# Designing a minibinder against a cyanobacterial TPR protein

The target was a TPR repeat-containing protein from Cyanobacteriota, possibly a single domain of it.

Target sequence: MDSLFIDSLLEDLKNPEQTVRDQATRKIWHIWFQQKGVHGLSMIERSQKLMDSGEIAEAEALLTELINDQPDFAEAWNRRAFLYYTTGEYSKSLRDCRMVIQINPVHFGALHGLGLCYVAMGEYVEAIRAFHRALEIQPYSQVNQKLILECTFRLN

Starting binder: MERLRELAEEIENSEDIEEVRDILREILEEFIDFLIENGGKLSESDLPELRVLTWPAYWSINSGNPPVMKKVAREMLEKIEEVMS

Structure prediction before any mutation:
């Protein structure tokens, strides 16, 4: 049931109309945020507020606790990957991105983040591969297309 | 740069989530164009500091969080202006 609904939304990401794609994106992320119900959503929102206020250590601790309690909550890993990226801890960020993708292979947010981790580490071939995987899911993403161009420029 | 300044002002004044999203998407595209066009001229320390902002922009566009989108847009403009000064 949920799988068929997700598949329909993923197909909408390939729709030529931007409004359809944007609506599908919001619905997909809402489903992912609610993977662990109201409690999971509340914890994700709390982590965001902590990051917004610059309380990075508290945000990391909250997300780590959430991961320890619910290791299959892909969004908790995704949020901690993002946090590690912003602190320059790219190896930790990359490992968390891989966990998101292992749990949810179509998580285009984590594939994008994986590519950025590879860029930060100077691994441009791997970055291009990650961005291409994200484009298989979001083919109209100008951001991922442009990041591939940047990586290609760096290789030459 | 004038386009990015215009967009940054527009996003701050918008109350519509779809408009905010569209504006930030355009800001992010212009920002990456800047990286492509100017990356060879930027210092080894400036380029990573700019590039790090692309993830929160991408993430906030997809998650649909307007306060985060506006904050990221502001940070992106401020950082470009800093490295160009």
């Amino acid at each position: 049931m949920d799988s068929l609904f997700i598949d329909s939304l993923l197909e909408d990401l390939k729709n030529p109309e931007q409004t359809v794609r944007d609506q599908a994106t919001r619905k997909i992320w809402h489903i992912w945020f609610q993977q662990k119900g109201v409690h999971g959503l509340s914890m994700i929102e709390r982590s965001q507020k902590l990051m917004d206020s610059g309380e990075i250590a508290e945000a990391e601790a909250l997300l780590t606790e959430l991961i320890n309690d619910q290791p299959d909550f892909a969004e908790a890993w995704n949020r901690r990957a993002f946090l590690y990226y912003t602190t320059g801890e790219y190896s930790k960020s990359l490992r968390d991105c891989r966990m998101v993708i292992q749990i949810n292979p179509v998580h285009f947010g984590a594939l994008h983040g994986l590519g950025l981790c590879y860029v930060a580490m100077g691994e441009y071939v791997e970055a291009i591969r990650a961005f291409h995987r994200a484009l298989e899911i979001q083919p109209y993403s100008q951001v991922n297309q442009k990041l591939i161009l940047e990586c290609t420029f760096r290789l030459n | 740069m004038e386009r990015l300044r215009e967009l940054a002002e527009e996003i701050e004044n918008s109350e519509d989530i779809e408009e905010v999203r569209d504006i930030l998407r355009e800001i992010l595209e212009e920002f990456i164009d800047f990286l492509i066009e100017n990356g060879g001229k930027l210092s080894e320390s400036d380029l990573p500091e700019l590039r790090v902002l692309t993830w929160p922009a991408y993430w906030s566009i997809n998650s649909g969080n307007p306060p985060v989108m506006k904050k990221v847009a502001r940070e992106m403009l401020e950082k470009i202006e800093e490295v160009m000064s």

Nothing was measured in a lab: the structures were computed, and each effect was judged from the predicted interface.

## Helices 2 and 3 against the target

The first trial was Y58R/N65H. Binder Y58, on helix 3, lay against target H112 and V143 and hydrogen-bonded to Q138, while loop residue N65 had no regular partner. Predicted binding was much weaker. R58 kept the H112 and Q138 contacts but lost V143, and the binder shifted. A long, charged side chain may fit poorly here, though N65H was not tested separately.

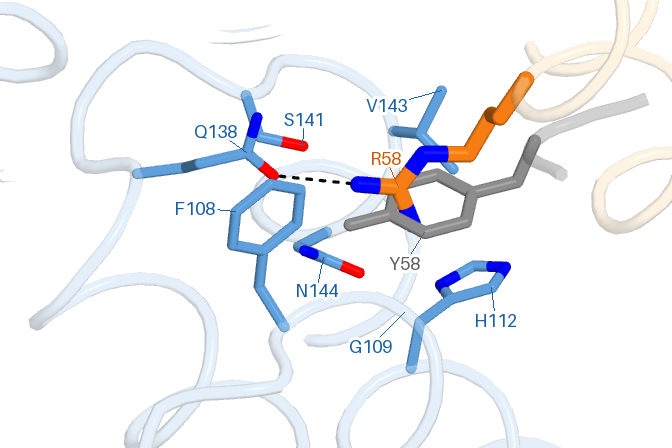
Y58R near target H112, Q138 and V143, with the old side chain gray, the new one orange and target residues blue. The close-ups each come from a single predicted structure, whose polar contacts are dashed; the discussion ignores those that don't recur across predictions.

In R25Q/L47D, helix 2's R25 had formed a salt bridge with target D22, and helix 3's L47 had grazed target E150 and R154. The pair came out behind the incumbent, still the starting design, in the prediction. D47 paired with R154, but Q25 only brushed target V143, so the new salt bridge perhaps failed to repay the lost one.

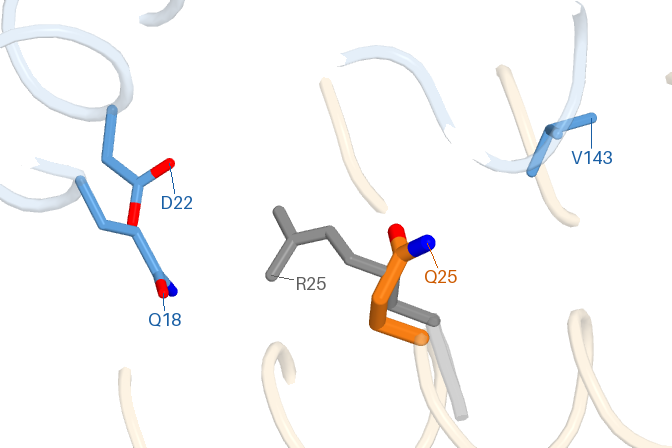
R25Q with target Q18, D22 and V143.

E29W/W55R replaced a helix 2 glutamate resting on target Q142 and K146 and a helix 3 tryptophan surrounded by target A81, F82, Y85, C97, G113 and L116. The calculation strongly disfavored it. The binder could not be placed reliably, so its new contacts were unknown. Putting a charge into that largely nonpolar pocket was a plausible cause.

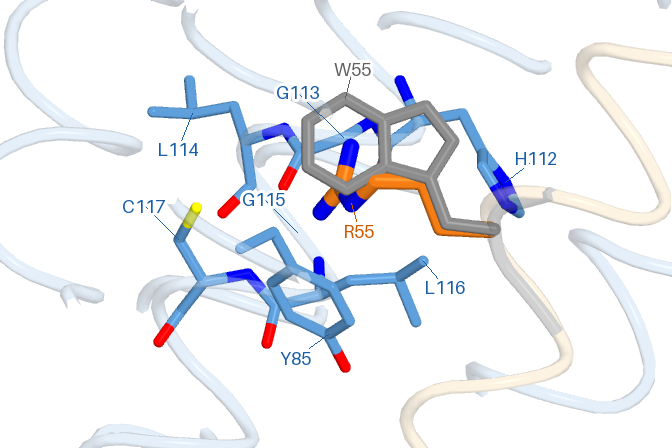
W55R laid onto the earlier pose, with target Y85, G113 and L116.

Next came L35M/V52I. Helix 2's L35 had skimmed target E150, and helix 3's V52 had leaned on target Y85. Predicted binding was essentially unchanged. M35 stayed marginal, and I52 added target T86 without evident benefit.

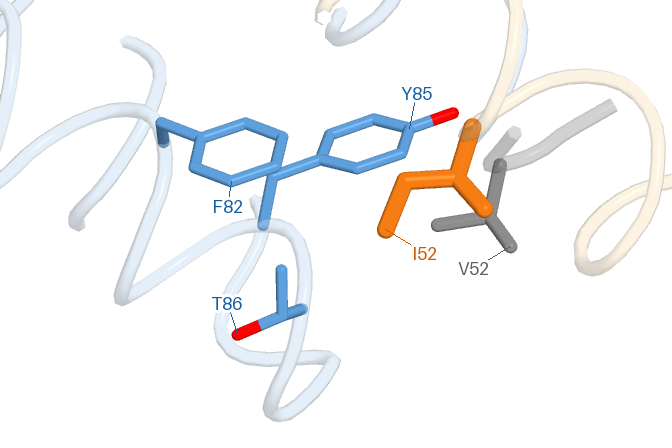
V52I with target F82, Y85 and T86.

E29W/S63D revisited the glutamate beside target Q142 and K146 and changed a helix 3 serine touching target F33. It came out level in the prediction, and the starting design remained the incumbent. The new tryptophan kept both partners, while D63 met the target's W29 and hydrogen-bonded to its H30. Tolerance of E29W here pointed to W55R as the likely problem earlier.

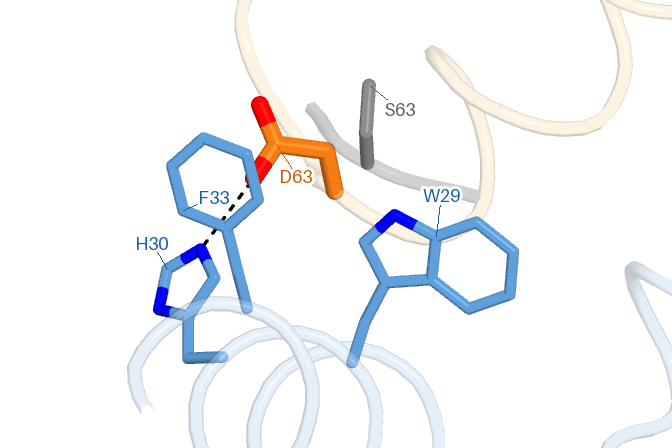
S63D with target W29, H30 and F33.

## Around target L116, K146 and E150

D33S/R51Q altered two salt-bridging residues: helix 2's D33 had paired with target K146, and helix 3's R51 with target E150 while also touching V119. The substitutions were predicted to diminish binding. S33 hardly reached K146, and Q51 made only a hydrogen bond to E150. Lost charge pairing probably mattered, but the cost could not be divided between the two.

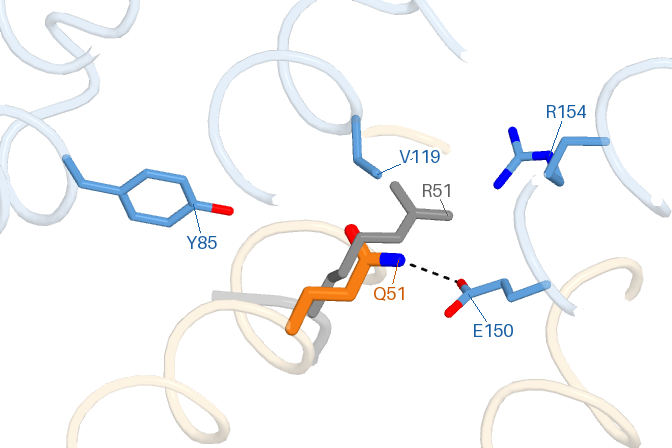
R51Q with target Y85, V119, E150 and R154.

P48L/T54I changed two helix 3 residues. P48 had no consistent contact, and T54 only grazed target H112 and L116. Predicted binding was stronger, making this the incumbent. L48 reached target Y90 and I54 settled against target L116 and L147, although some contacts elsewhere were lost. Both substitutions plausibly covered more nonpolar surface, and removing the proline may also have steadied the helix.

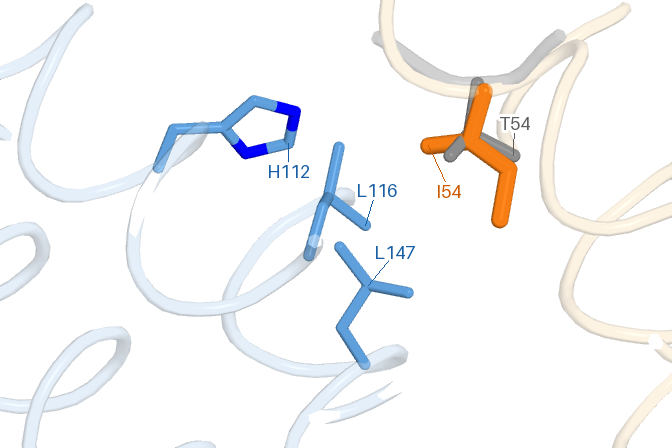
T54I with target H112, L116 and L147.

## Target H112 and the flanks of the interface

In R21E/Y58F, helix 2's R21 had sat against the like-charged target R26, while Y58 touched target G109 and H112 and hydrogen-bonded to Q138. The calculation disfavored the pair. E21 formed a salt bridge with R26, but F58 retained only H112. Losing the hydroxyl in these partly polar surroundings may have outweighed the better charge match.

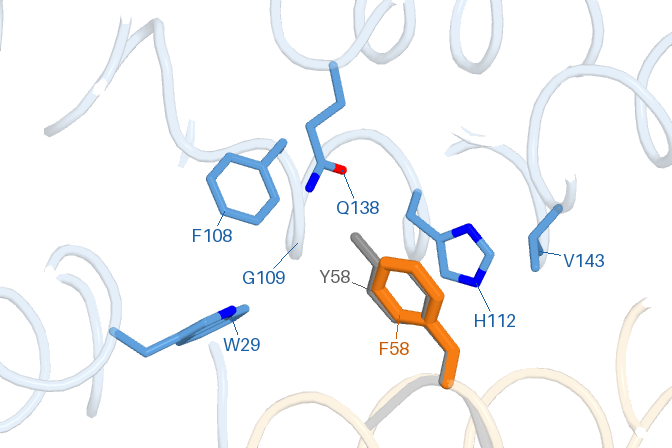
Y58F with target G109, H112 and Q138.

E29F/L47E acted where E29 met target Q142 and K146 and L47 brushed target R154. The prediction hardly moved, and neither substitution was kept. F29 held the same partners, again suggesting a tolerant position. E47 paired with R154 but also approached target E150, and binder E44 lost its own bridge to R154, so the effects may have cancelled.

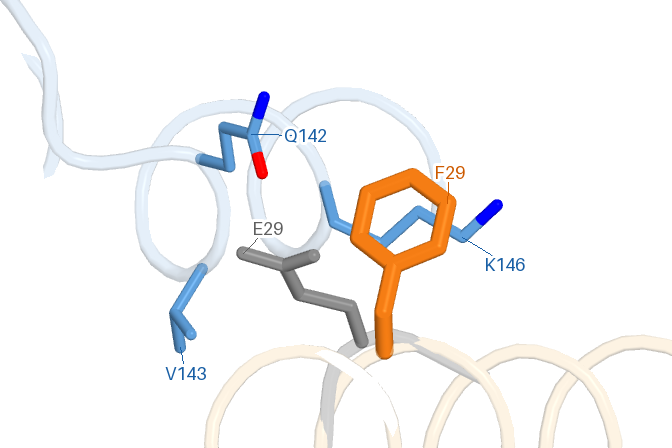
E29F with target Q142, V143 and K146.

S14A/S63M replaced two serines, one in a loop and one on helix 3, neither in lasting contact with the target in the incumbent. The variant came out ahead in the prediction and was carried forward. A14 still had no partner, whereas M63 lay against target W29, H30 and F33. A flexible, nonpolar methionine suits such aromatic surfaces, making it the likelier contributor, though it was not tested alone.

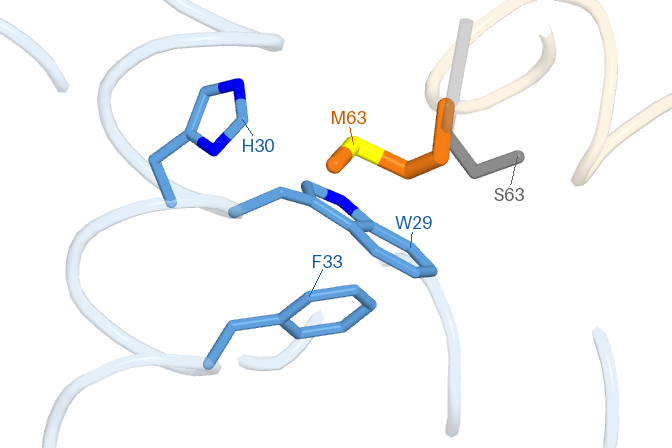
S63M with target W29, H30 and F33.

## Along helix 2 and its neighbors

Before I32M/L48F, binder I32 nestled among target V143, K146 and L147, and L48 touched target Y90. Predicted binding was weaker. Both replacements kept those partners, but binder E29 and D33 lost packing against K146, as did I36 against target E150. The longer or bulkier side chains may have eased helix 2 away from the surface.

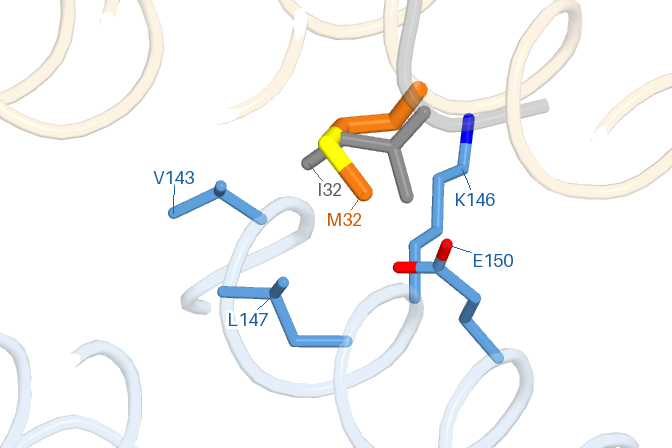
I32M with target V143, K146, L147 and E150.

I36L/E44T changed an isoleucine touching target K146, L149, E150 and F153, along with the helix 3 glutamate paired with target R154. It fell behind the incumbent in the prediction. L36 reached only E150 and F153, and T44 had no stable partner. Either the reduced packing or the missing salt bridge could have been responsible.

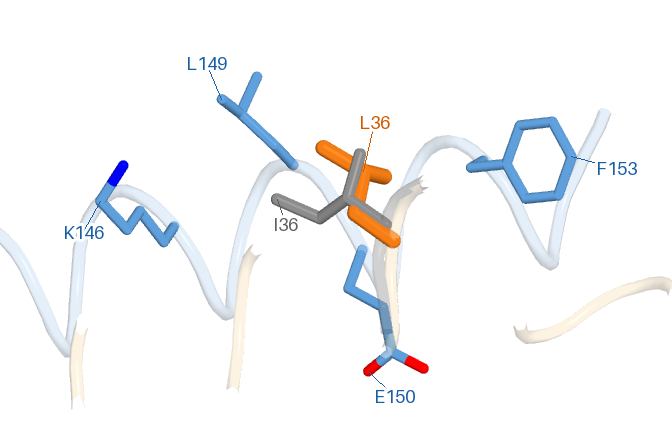
I36L with target K146, L149, E150 and F153.

In E18L/I54S, helix 2's E18 had formed a salt bridge with target R26, and I54 had covered target L116 and L147. The pair was predicted to diminish binding sharply. The binder took a different pose, with L18 against target D22, R26 and W29 and S54 disengaged. Loss of a nonpolar anchor at position 54 was a reasonable explanation, although L18 may also have encouraged the move.

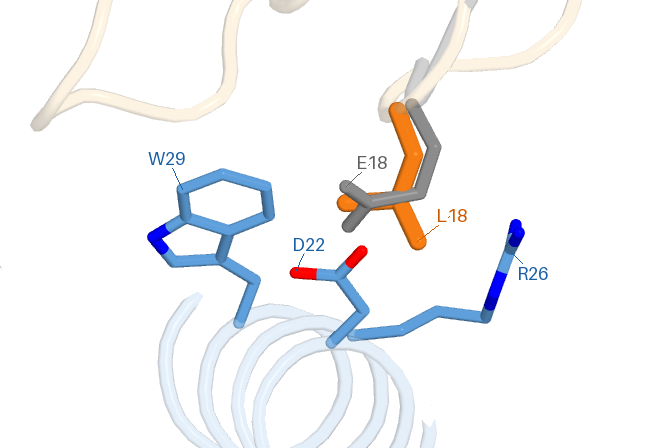
E18L with target D22, R26 and W29, the old binder laid onto the new pose.

D22N/I36L combined the same isoleucine substitution, beside target K146, L149, E150 and F153, with a change to binder D22, which sat near the target's like-charged D22. This variant was disfavored by the calculation. N22 hydrogen-bonded to target Q18, but L36 again lost K146 and L149. The repeated pattern suggested that isoleucine's branching fitted this patch better than leucine's.

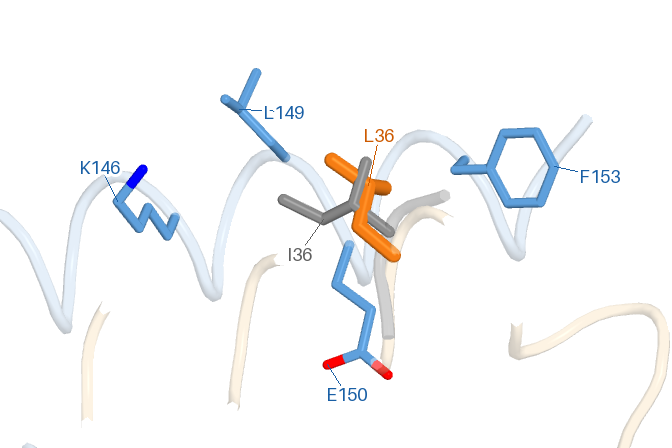
I36L beside target K146, L149, E150 and F153.

## The helix 3 face and its surroundings

R51E/P56W replaced an arginine that paired with target E150, touched V119 and shared a backbone hydrogen bond with Y85, plus a proline resting on target F82. It came out far behind in the prediction. E51 still contacted Y85 and V119 but lost the salt bridge, and W56 reached only F82. The result fitted the earlier hint that position 51 preferred a positive charge, though tryptophan's bulk could also have hurt.

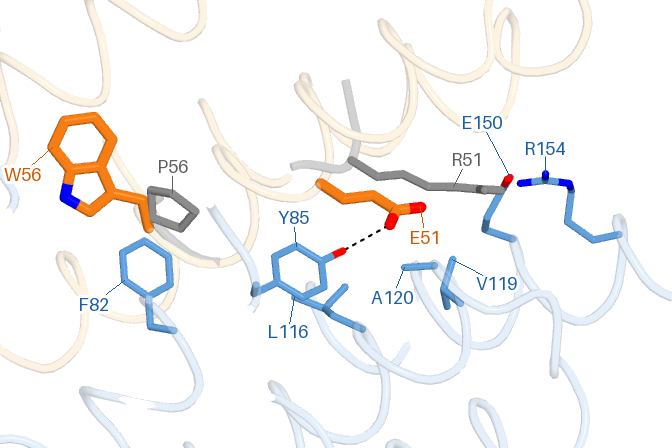
R51E/P56W with target F82, Y85, V119 and E150.

With E18Y/Y58T, the old residues were the glutamate bridged to target R26 and the tyrosine contacting target G109, H112 and Q138. The pair was predicted to boost binding and became the incumbent. Y18 had no persistent contact, while T58 both touched and hydrogen-bonded to H112. Binder R51 and W59 also gained hydrogen bonds, to target Y124 and Q48 respectively. A smaller residue that kept a hydroxyl may have let helix 3 seat better, though neither substitution was isolated.

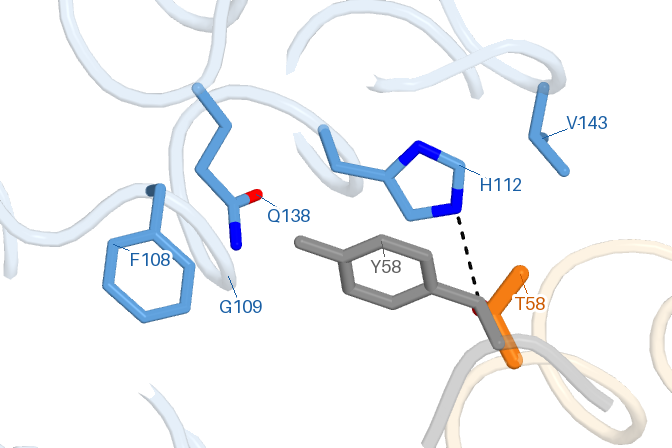
Y58T with target G109, H112 and Q138.

L28A/V68R changed a helix 2 leucine lying on target V143 and a helix 4 valine just within reach of target D52. Predicted binding stayed about the same, so the incumbent stood. A28 only grazed V143, while R68 formed a salt bridge with D52. The loss and gain may have offset each other, or both may have been minor.

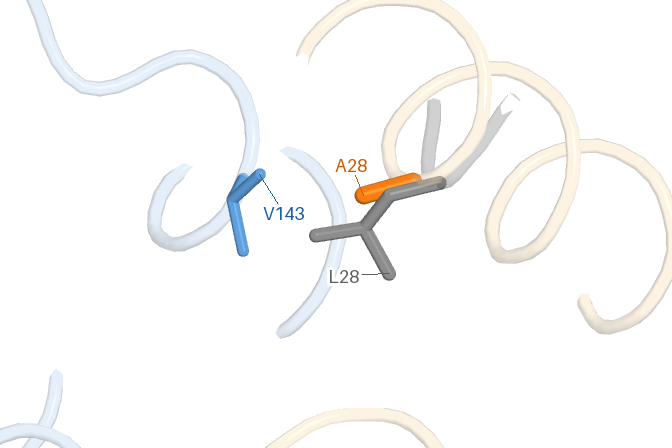
L28A with target V143.

## The interface as a whole

The best design carried S14A/E18Y/P48L/T54I/Y58T/S63M. Its interface was modelled with confidence, and its predicted binding was much stronger than the starting design's.

Final binder: MERLRELAEEIENAEDIYEVRDILREILEEFIDFLIENGGKLSESDLLELRVLIWPATWSINMGNPPVMKKVAREMLEKIEEVMS

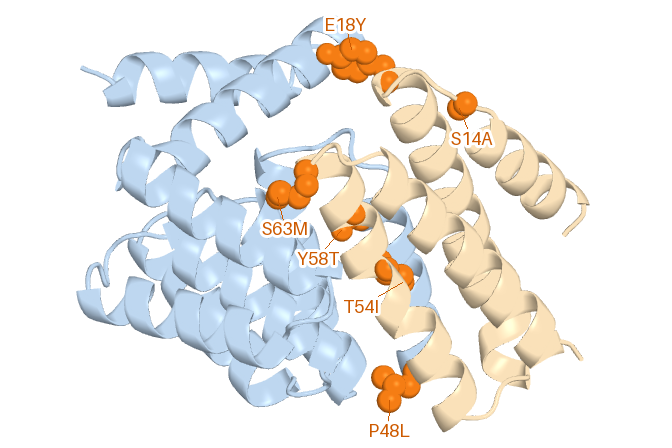
The final complex, with the target pale blue, the binder pale orange and side chains that differ from the start as orange spheres.

The predictions favored a largely nonpolar helix 3 face: W55 in the pocket around target F82, Y85 and L116, I54 on target L116 and L147, and L48 on target Y90 and A120. Farther along, W59 lay against target N78, R79 and F82, and M63 against target F33 and R79. At position 58, the favored design had a small, hydroxyl-bearing threonine facing target H112.

On helix 2, the calculation preferred designs with isoleucine at 32 and 36, along the target helix spanning V143 to E150. It also favored keeping the salt bridges from binder D33 to target K146 and from binder R51 to target E150. Binder position 29 tolerated aromatic residues, and variants with new peripheral salt bridges brought no net predicted gain.

The predictions argued against a charge at 55, a small polar residue at 54, arginine or phenylalanine at 58, leucine at 36, and removing the positive charge at 51. Because all substitutions came in pairs, these single-position preferences remained inferences.